Reading a minibinder's interface with a glycosyl transferase

The surface this binder covers on its target, a glycosyl transferase, is a stretch of strands with exposed backbone and hydrophobic side chains, bordered by helices and an aspartate-rich loop. The 83-residue minibinder lays its own strands along the target's and rests a helix beside them. Every structure and binding outcome here comes from computation rather than measurement.

Target sequence: MSKISVIIPPYNVEKYVERTLRSLMAQTFKDFEVIIINDGSTDNTEKIIQEVLQNANFQWKLINQENQGVSAARNRGIIESKGGYVCFLDADDYYHPTFLEKMYNKAKEKNYDLVFCNFSYVDENGKTILEPKQSKK

Starting binder sequence: MKIKKLIKNGLIKKEDLLEILKELKKNYKEIDGVSVGLIKLKKDESYKVEFGDEPLFVAEDDESIKLILEQVIEIVEKDIKNQ

Backbone model:
Amino acid sequence: MSKISVIIPPYNVEKYVERTLRSLMAQTFKDFEVIIINDGSTDNTEKIIQEVLQNANFQWKLINQENQGVSAARNRGIIESKGGYVCFLDADDYYHPTFLEKMYNKAKEKNYDLVFCNFSYVDENGKTILEPKQSKK
Amino acid sequence: MKIKKLIKNGLIKKEDLLEILKELKKNYKEIDGVSVGLIKLKKDESYKVEFGDEPLFVAEDDESIKLILEQVIEIVEKDIKNQ
């Protein structure tokens, strides 16, 4: 049984989703599963997900559904999750390599139920920026 | 930093946590870049909460931050309604 379920709700993110998935392959913490709810993408998102995940070093499940919005996709991901903890990763964002390790270690220190995290912004080329870009959707 | 002072002893009632999450969503750009990293799905009257250090999550835009907070708010709201 995985300790963490990472829930990813892709929709038309063919430009970004590979970086997102590879950030999970790079995690120093290994005891997690990835639940991907592809919310009716009409671009190459699904194809790219399947190609990248062929070489995944983690347990994963890909579910395709008709577009119902990110909230519905995340709720579906919660239902499919088997991890003791869940986290939400948008398919155009990514984690630092120690995200899951540091979050899980913090959670276990005193059996916390919720651990807040910090974040930073990047542009589409991966350069750190001080202000967020406007939504692409 | 102000949000840490609101959570004494790391334990907080669901209703108080909900108000903190709503305040984070309202002011996420002004409050130290804080969002939710991990959550345990459970049915207790209180949550034991803590803050992670360092930026560990990298966002393309601010919509991801808002939507993650909205999702956790929904989780806590449903948990309250089931009590």

Each trial edits the current lead, initially the starting binder, and is compared with it. Edits carry forward only when a variant becomes the lead.

Trial 1. Does the variant with L38Y and A59F show enhanced affinity over the current lead? Prediction: No, greatly diminished. In the lead, binder strand residue Leu38 nestles among target Ile4, Tyr85, Cys87 and Met103, while binder Ala59 pairs its backbone with target Ser120 and Val122. The variant cannot be placed reliably on the target. Either aromatic ring may be too bulky for these closely paired strands.

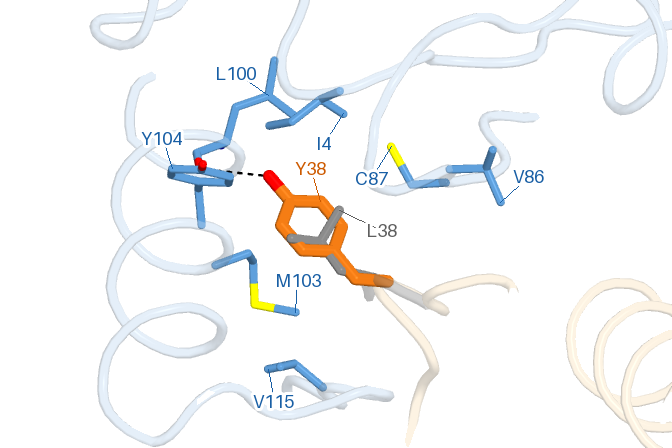
L38Y near target Ile4, Cys87 and Met103, with the old side chain gray, the new one orange and target residues blue. Only one of the repeated predictions is pictured each time, with dashes for its possible hydrogen bonds; a bond that most other predictions lack is treated as absent in the text.

Trial 2. How do G37V, D61Q and I65L look for binding? Prediction: Poor; binding deteriorates sharply. Binder Gly37 makes a backbone hydrogen bond with target Val115, binder Asp61 lies near the like-charged target Asp92, and binder Ile65 touches target Phe119. No dependable model of the complex emerges. Removing the charge should be harmless, so valine crowding the strand pairing is a plausible, unproven cause.

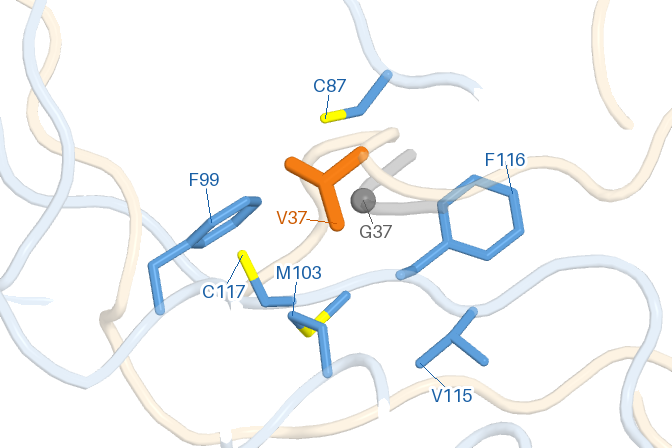
G37V with target Cys87, Met103 and Val115.

Trial 3. If I introduce L38H and V58R, does binding go down? Prediction: Yes, it drops steeply. Histidine brings a polar ring to the hydrophobic site of binder Leu38. Arginine puts a long, charged chain where binder Val58 meets target Tyr94, His96 and Val122. Either could be a mismatch, but the variant's position is too uncertain to tell.

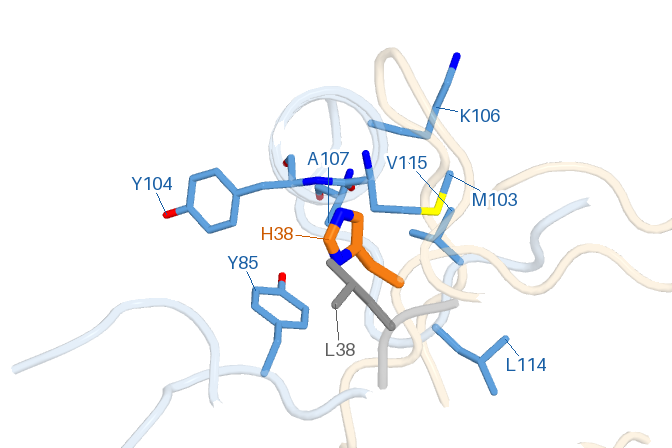
L38H, overlaid on the earlier design's pose, with target Tyr85, Met103 and Val115.

Trial 4. Claim: the variant with K48F and E74N binds about as well as the current lead. True or false? Prediction: False; it binds far worse. Binder Lys48 lies against target Lys110 and Tyr112 and hydrogen-bonds to the former's backbone, which a phenylalanine side chain cannot do. Binder Glu74 hydrogen-bonds to target Ser71 and Asn75, perhaps beyond asparagine's reach. No trustworthy complex is available to check either idea.

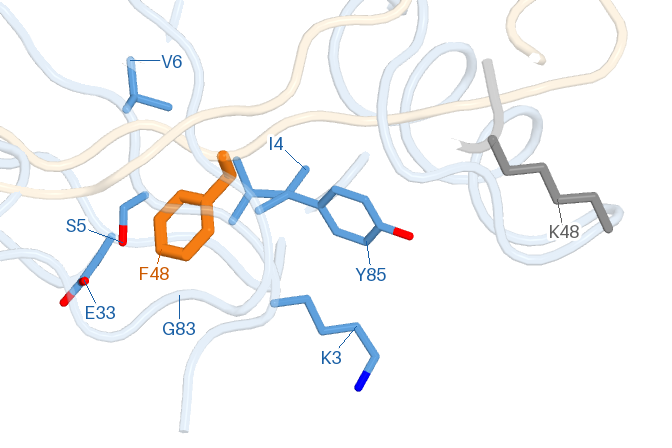
K48F, overlaid on the earlier design's pose, with target Ile4, Glu33 and Tyr85.

Trial 5. How do I7V, E60H and Q71D change affinity for the target? Prediction: They probably lower it greatly. In the binder's loop, His60 gives up glutamate's salt bridge to target Arg19 and hydrogen-bonds to target Tyr16. In its helix, Asp71 trades a hydrogen bond with target Asn75 for a salt bridge with target Arg74. Binder Val7 loses a faint contact with target Phe116. These exchanges do not clearly explain so large a fall.

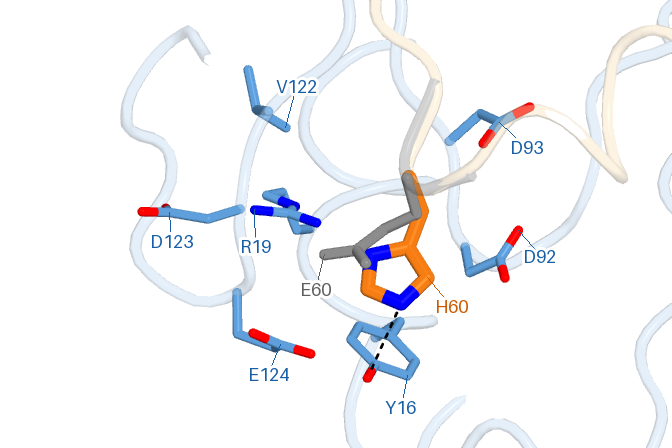
E60H with target Tyr16, Arg19 and Asp92.

Trial 6. Does the variant with L38E and D61N show enhanced affinity over the current lead? Prediction: No, greatly diminished, with no credible bound arrangement. Asparagine removes a charge near target Asp92, but glutamate introduces one into the hydrophobic pocket around binder position 38. Tyrosine, histidine and glutamate there all accompany large losses, suggesting that leucine's shape and nonpolar character matter, although none is tested alone.

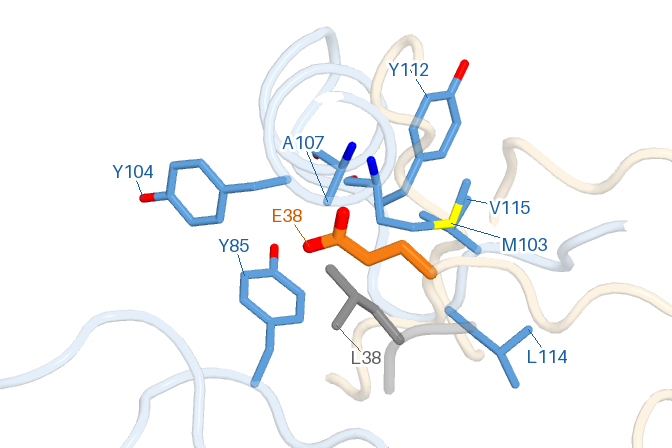
L38E, overlaid on the earlier design's pose, with target Tyr85, Met103 and Tyr104.

Trial 7. How do L24F and I39K look for binding? Prediction: Poor; binding deteriorates badly. Binder Leu24, in a helix, rests on target Phe116. Binder Ile39 pairs its backbone with target Val86 and covers target Leu114. The variant finds no convincing placement, possibly because the ring crowds this nonpolar patch or lysine's charge is unwelcome there.

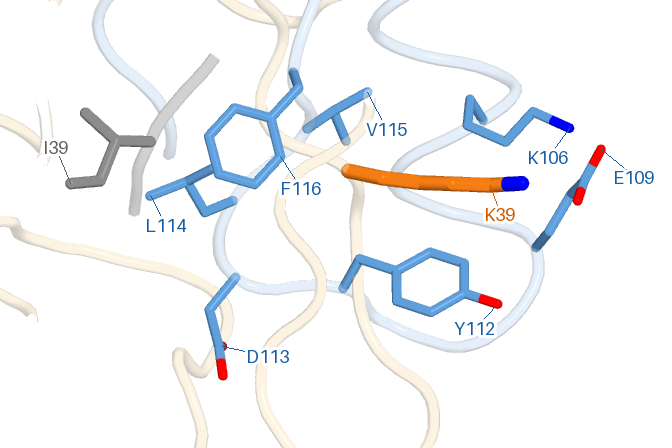
I39K, overlaid on the earlier design's pose, with target Asp113, Leu114 and Phe116.

Trial 8. If I introduce I39A, does binding go down? Prediction: Yes, it drops a long way. Binder Ala39 keeps the backbone bond to target Val86 but no longer reaches target Leu114. Binder Leu24 also loses target Phe116, and new contacts from binder Leu38 and Leu56 do not compensate. This lone edit implies that isoleucine's hydrophobic bulk is needed in addition to strand pairing.

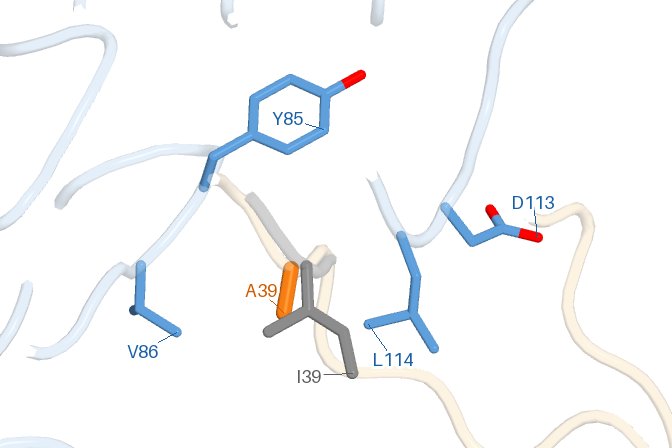
I39A with target Val86 and Leu114.

Trial 9. Claim: the variant with G33N and E60M binds about as well as the current lead. True or false? Prediction: False; it binds better. Binder Asn33 keeps glycine's backbone bond to target Phe119, adding packing and a side-chain hydrogen bond to that residue's backbone. Binder Met60 gives up the salt bridge to target Arg19, stays against target Tyr16 and Asp92, and reaches target Glu124. A flexible, neutral chain may suit these acidic neighbors, though either edit could supply the gain. This variant becomes the current lead.

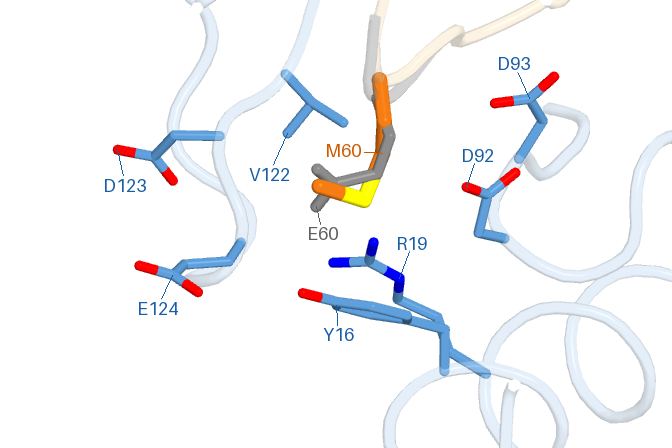
E60M with target Tyr16, Arg19, Asp92 and Glu124.

Trial 10. How do L56V and A59S change affinity for the target? Prediction: They probably lower it. Binder loop residue Leu56 touches target His96, Phe99 and Lys102; the shorter valine packs against only Phe99. Binder Val56 gains a backbone bond to target Asn118, and binder Ser59 a hydrogen bond to target Asp93. The lost packing may outweigh both.

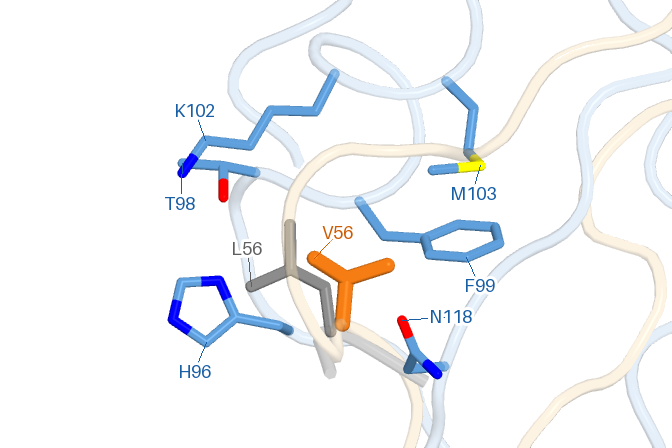
L56V with target His96, Phe99 and Lys102.

Trial 11. Does the variant with I39E, F51L and I75M show enhanced affinity over the current lead? Prediction: No, greatly diminished, and its placement is unreliable. In the lead, binder Ile39 covers target Leu114, binder Phe51 meets target Phe116, and binder Ile75 touches target Ile78 and Phe88. Only glutamate abandons hydrophobic character, which, alongside the alanine result, makes position 39 the likeliest cause.

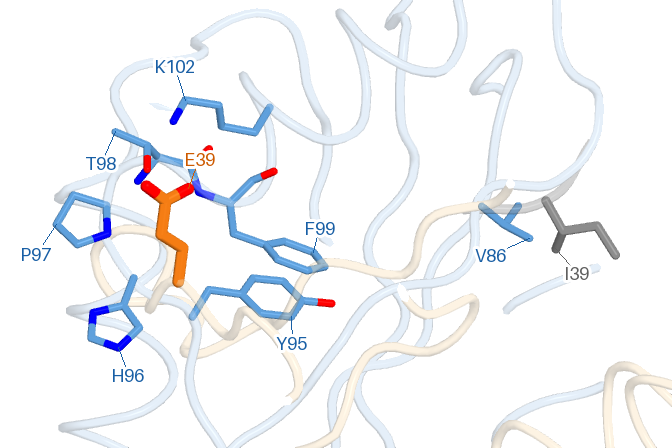
I39E, overlaid on the earlier design's pose, with target Val86, Tyr95 and Phe99.

Trial 12. How do M60R and Q71D look for binding? Prediction: Poor; binding deteriorates. Binder Arg60 forms a salt bridge with target Asp92 but loses contact with target Glu124. Binder Asp71 bridges to target Arg74 and hydrogen-bonds to target Ser71, while leaving target Phe88 and Asn75. The new charge pairs may not repay the lost contacts and the cost of shedding water.

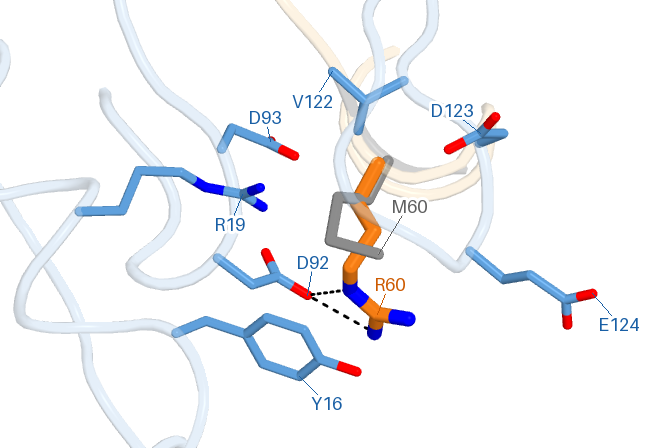
M60R with target Tyr16, Asp92 and Glu124.

Trial 13. If I introduce V34I, K48F and E50V, does binding go down? Prediction: Yes, it drops heavily. In the binder's strands, Val34 touches target Phe116, Glu50 lies against target Lys106 and Tyr112, and Lys48 bonds to the backbone of target Lys110. The variant has no well-defined bound position. Both K48F variants fare badly, hinting that this edge prefers polar side chains, though neither isolates the edit.

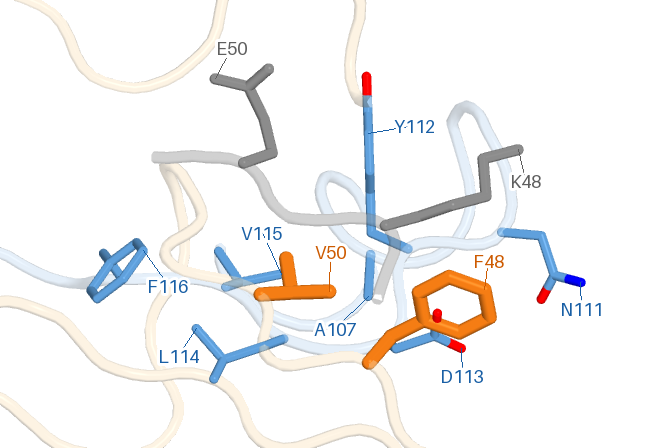
K48F and E50V, overlaid on the earlier design's pose, with target Tyr112, Asp113 and Leu114.

Trial 14. Claim: the I7L variant binds about as well as the current lead. True or false? Prediction: True, about equally. Position 7, in the binder's first helix, only grazes target Phe116 with either side chain. A similar residue at the fringe apparently changes little, and the lead keeps isoleucine.

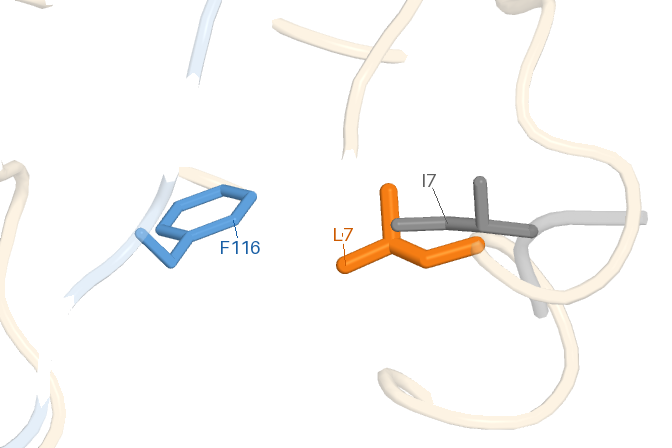
I7L with target Phe116.

Trial 15. How does S35T change affinity for the target? Prediction: It probably raises it. Binder Thr35 keeps serine's backbone bond with target Cys117 but loses its packing against target Phe119 in this model, so contacts do not explain the gain. Threonine's preference for strands may steady the pairing. This variant becomes the current lead.

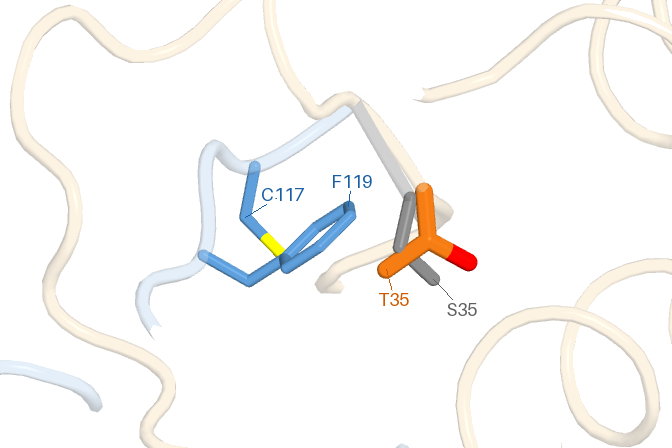
S35T with target Cys117 and Phe119.

Trial 16. Does the variant with N33A and S64P show enhanced affinity over the current lead? Prediction: No, diminished. Binder Ala33 still touches target Phe119 but loses the backbone bond. Binder Pro64, in a helix, lacks serine's hydrogen bonds to target Asp90 and Asp93, and binder Leu67 loses contact with target Val70. Proline offers those acids no donor and may distort the helix, though either edit could contribute.

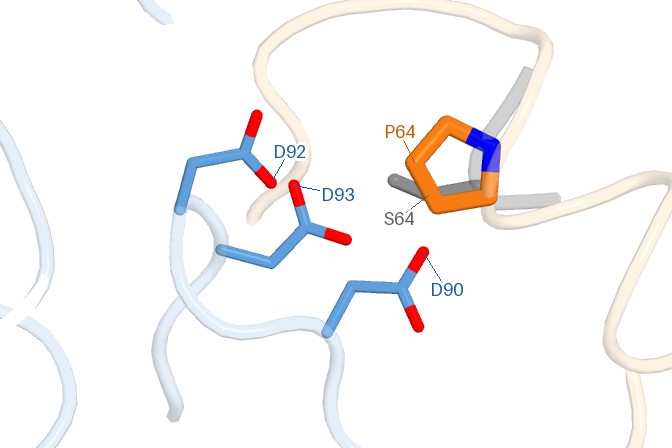
S64P with target Asp90, Asp92 and Asp93.

Trial 17. How do L21A and L56Q look for binding? Prediction: Poor; binding deteriorates severely. Binder Ala21 loses leucine's steady contact with target Phe116. Binder Gln56 loses the backbone bond to target His96 and only brushes that residue, Phe99 and Asn118. Thinner hydrophobic cover at both sites probably explains the fall, consistent with the earlier valine at position 56.

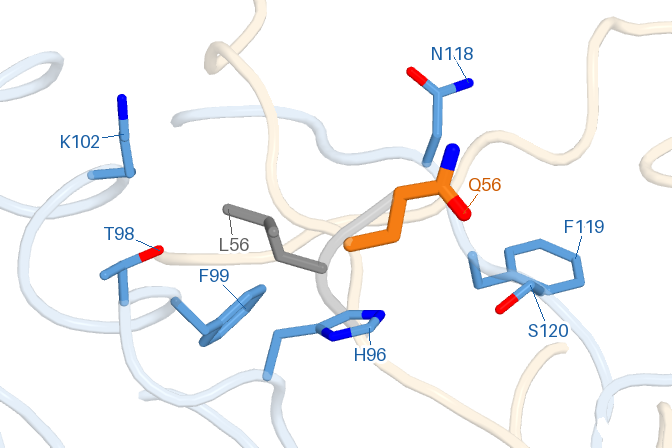
L56Q with target His96, Phe99 and Asn118.

Trial 18. If I introduce F51L, G52V and F57L, does binding go down? Prediction: No, it goes up. Binder Leu51 keeps contact with target Phe116 and adds target Cys117. Binder Val52 retains glycine's backbone pairing while reaching target Lys102, Met103 and Lys106. Binder Leu57 touches fewer residues than phenylalanine but holds target Tyr95 and Phe119, and binder Glu54 and Leu56 gain backbone bonds to target Asn118.

Filling empty space and trimming rings may let the strands settle together, but no edit can be credited alone. F51L's presence here also suggests it was not the main problem in trial 11. This variant becomes the current lead.

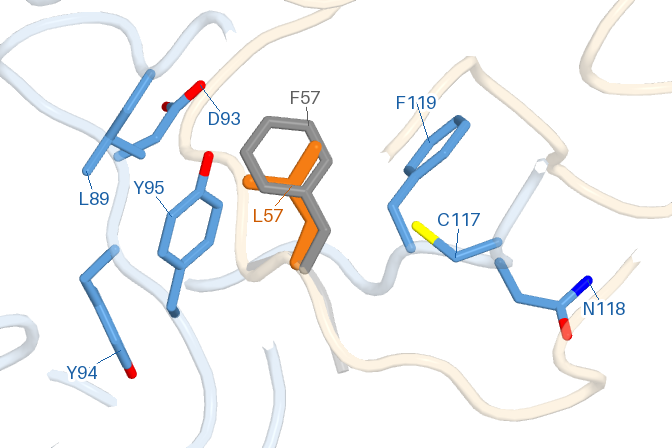
F57L with target Tyr95, Cys117 and Phe119.

Trial 19. Claim: the V58A variant binds about as well as the current lead. True or false? Prediction: True, about equally. Like valine, binder Ala58 pairs its backbone with target Tyr94 and touches target Tyr94 and Val122. A small side chain seems sufficient here, and the lead keeps valine.

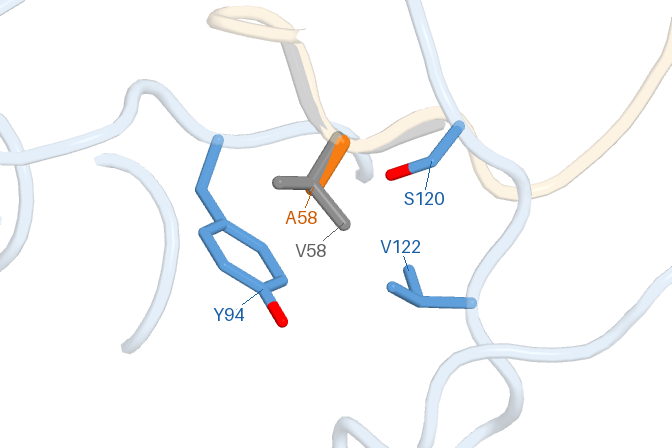
V58A with target Tyr94, Ser120 and Val122.

The best design overall is the trial 18 variant, carrying G33N, S35T, F51L, G52V, F57L and E60M. It is predicted to bind far better than the starting binder, with a confidently modelled interface.

Final binder sequence: MKIKKLIKNGLIKKEDLLEILKELKKNYKEIDNVTVGLIKLKKDESYKVELVDEPLLVAMDDESIKLILEQVIEIVEKDIKNQ

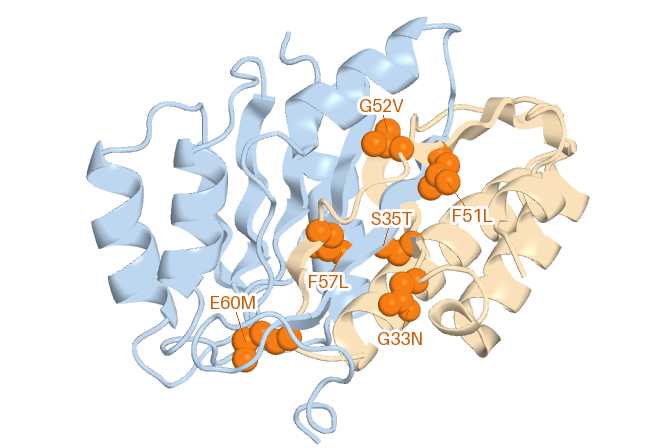
The whole final complex, with the target pale blue, the binder pale orange and side chains that differ from the start as orange spheres.

For this target, the predictions favor backbone pairing along target Asp113 to Val122 and at target Val86, Tyr94 and His96, supported by well-fitted hydrophobic side chains. The clearest single-edit evidence supports binder Ile39 against target Leu114 and threonine at binder position 35. Grouped edits suggest keeping binder Leu38 near target Met103, binder Leu21 and Leu24 on target Phe116, and binder Leu56 on target Phe99. Binder Leu51, Val52 and Leu57 are favored as a set, as are Asn33 and Met60. Polar sites appear to suit binder Lys48, Ser64 and Gln71, while positions 7 and 58 tolerate the modest swaps tried.

The predictions argue against shrinking position 39 and, less directly, against charges or rings at 38, charges at 39, added bulk at 37 or 59, proline at 64, and salt bridges gained at the expense of existing packing and hydrogen bonds.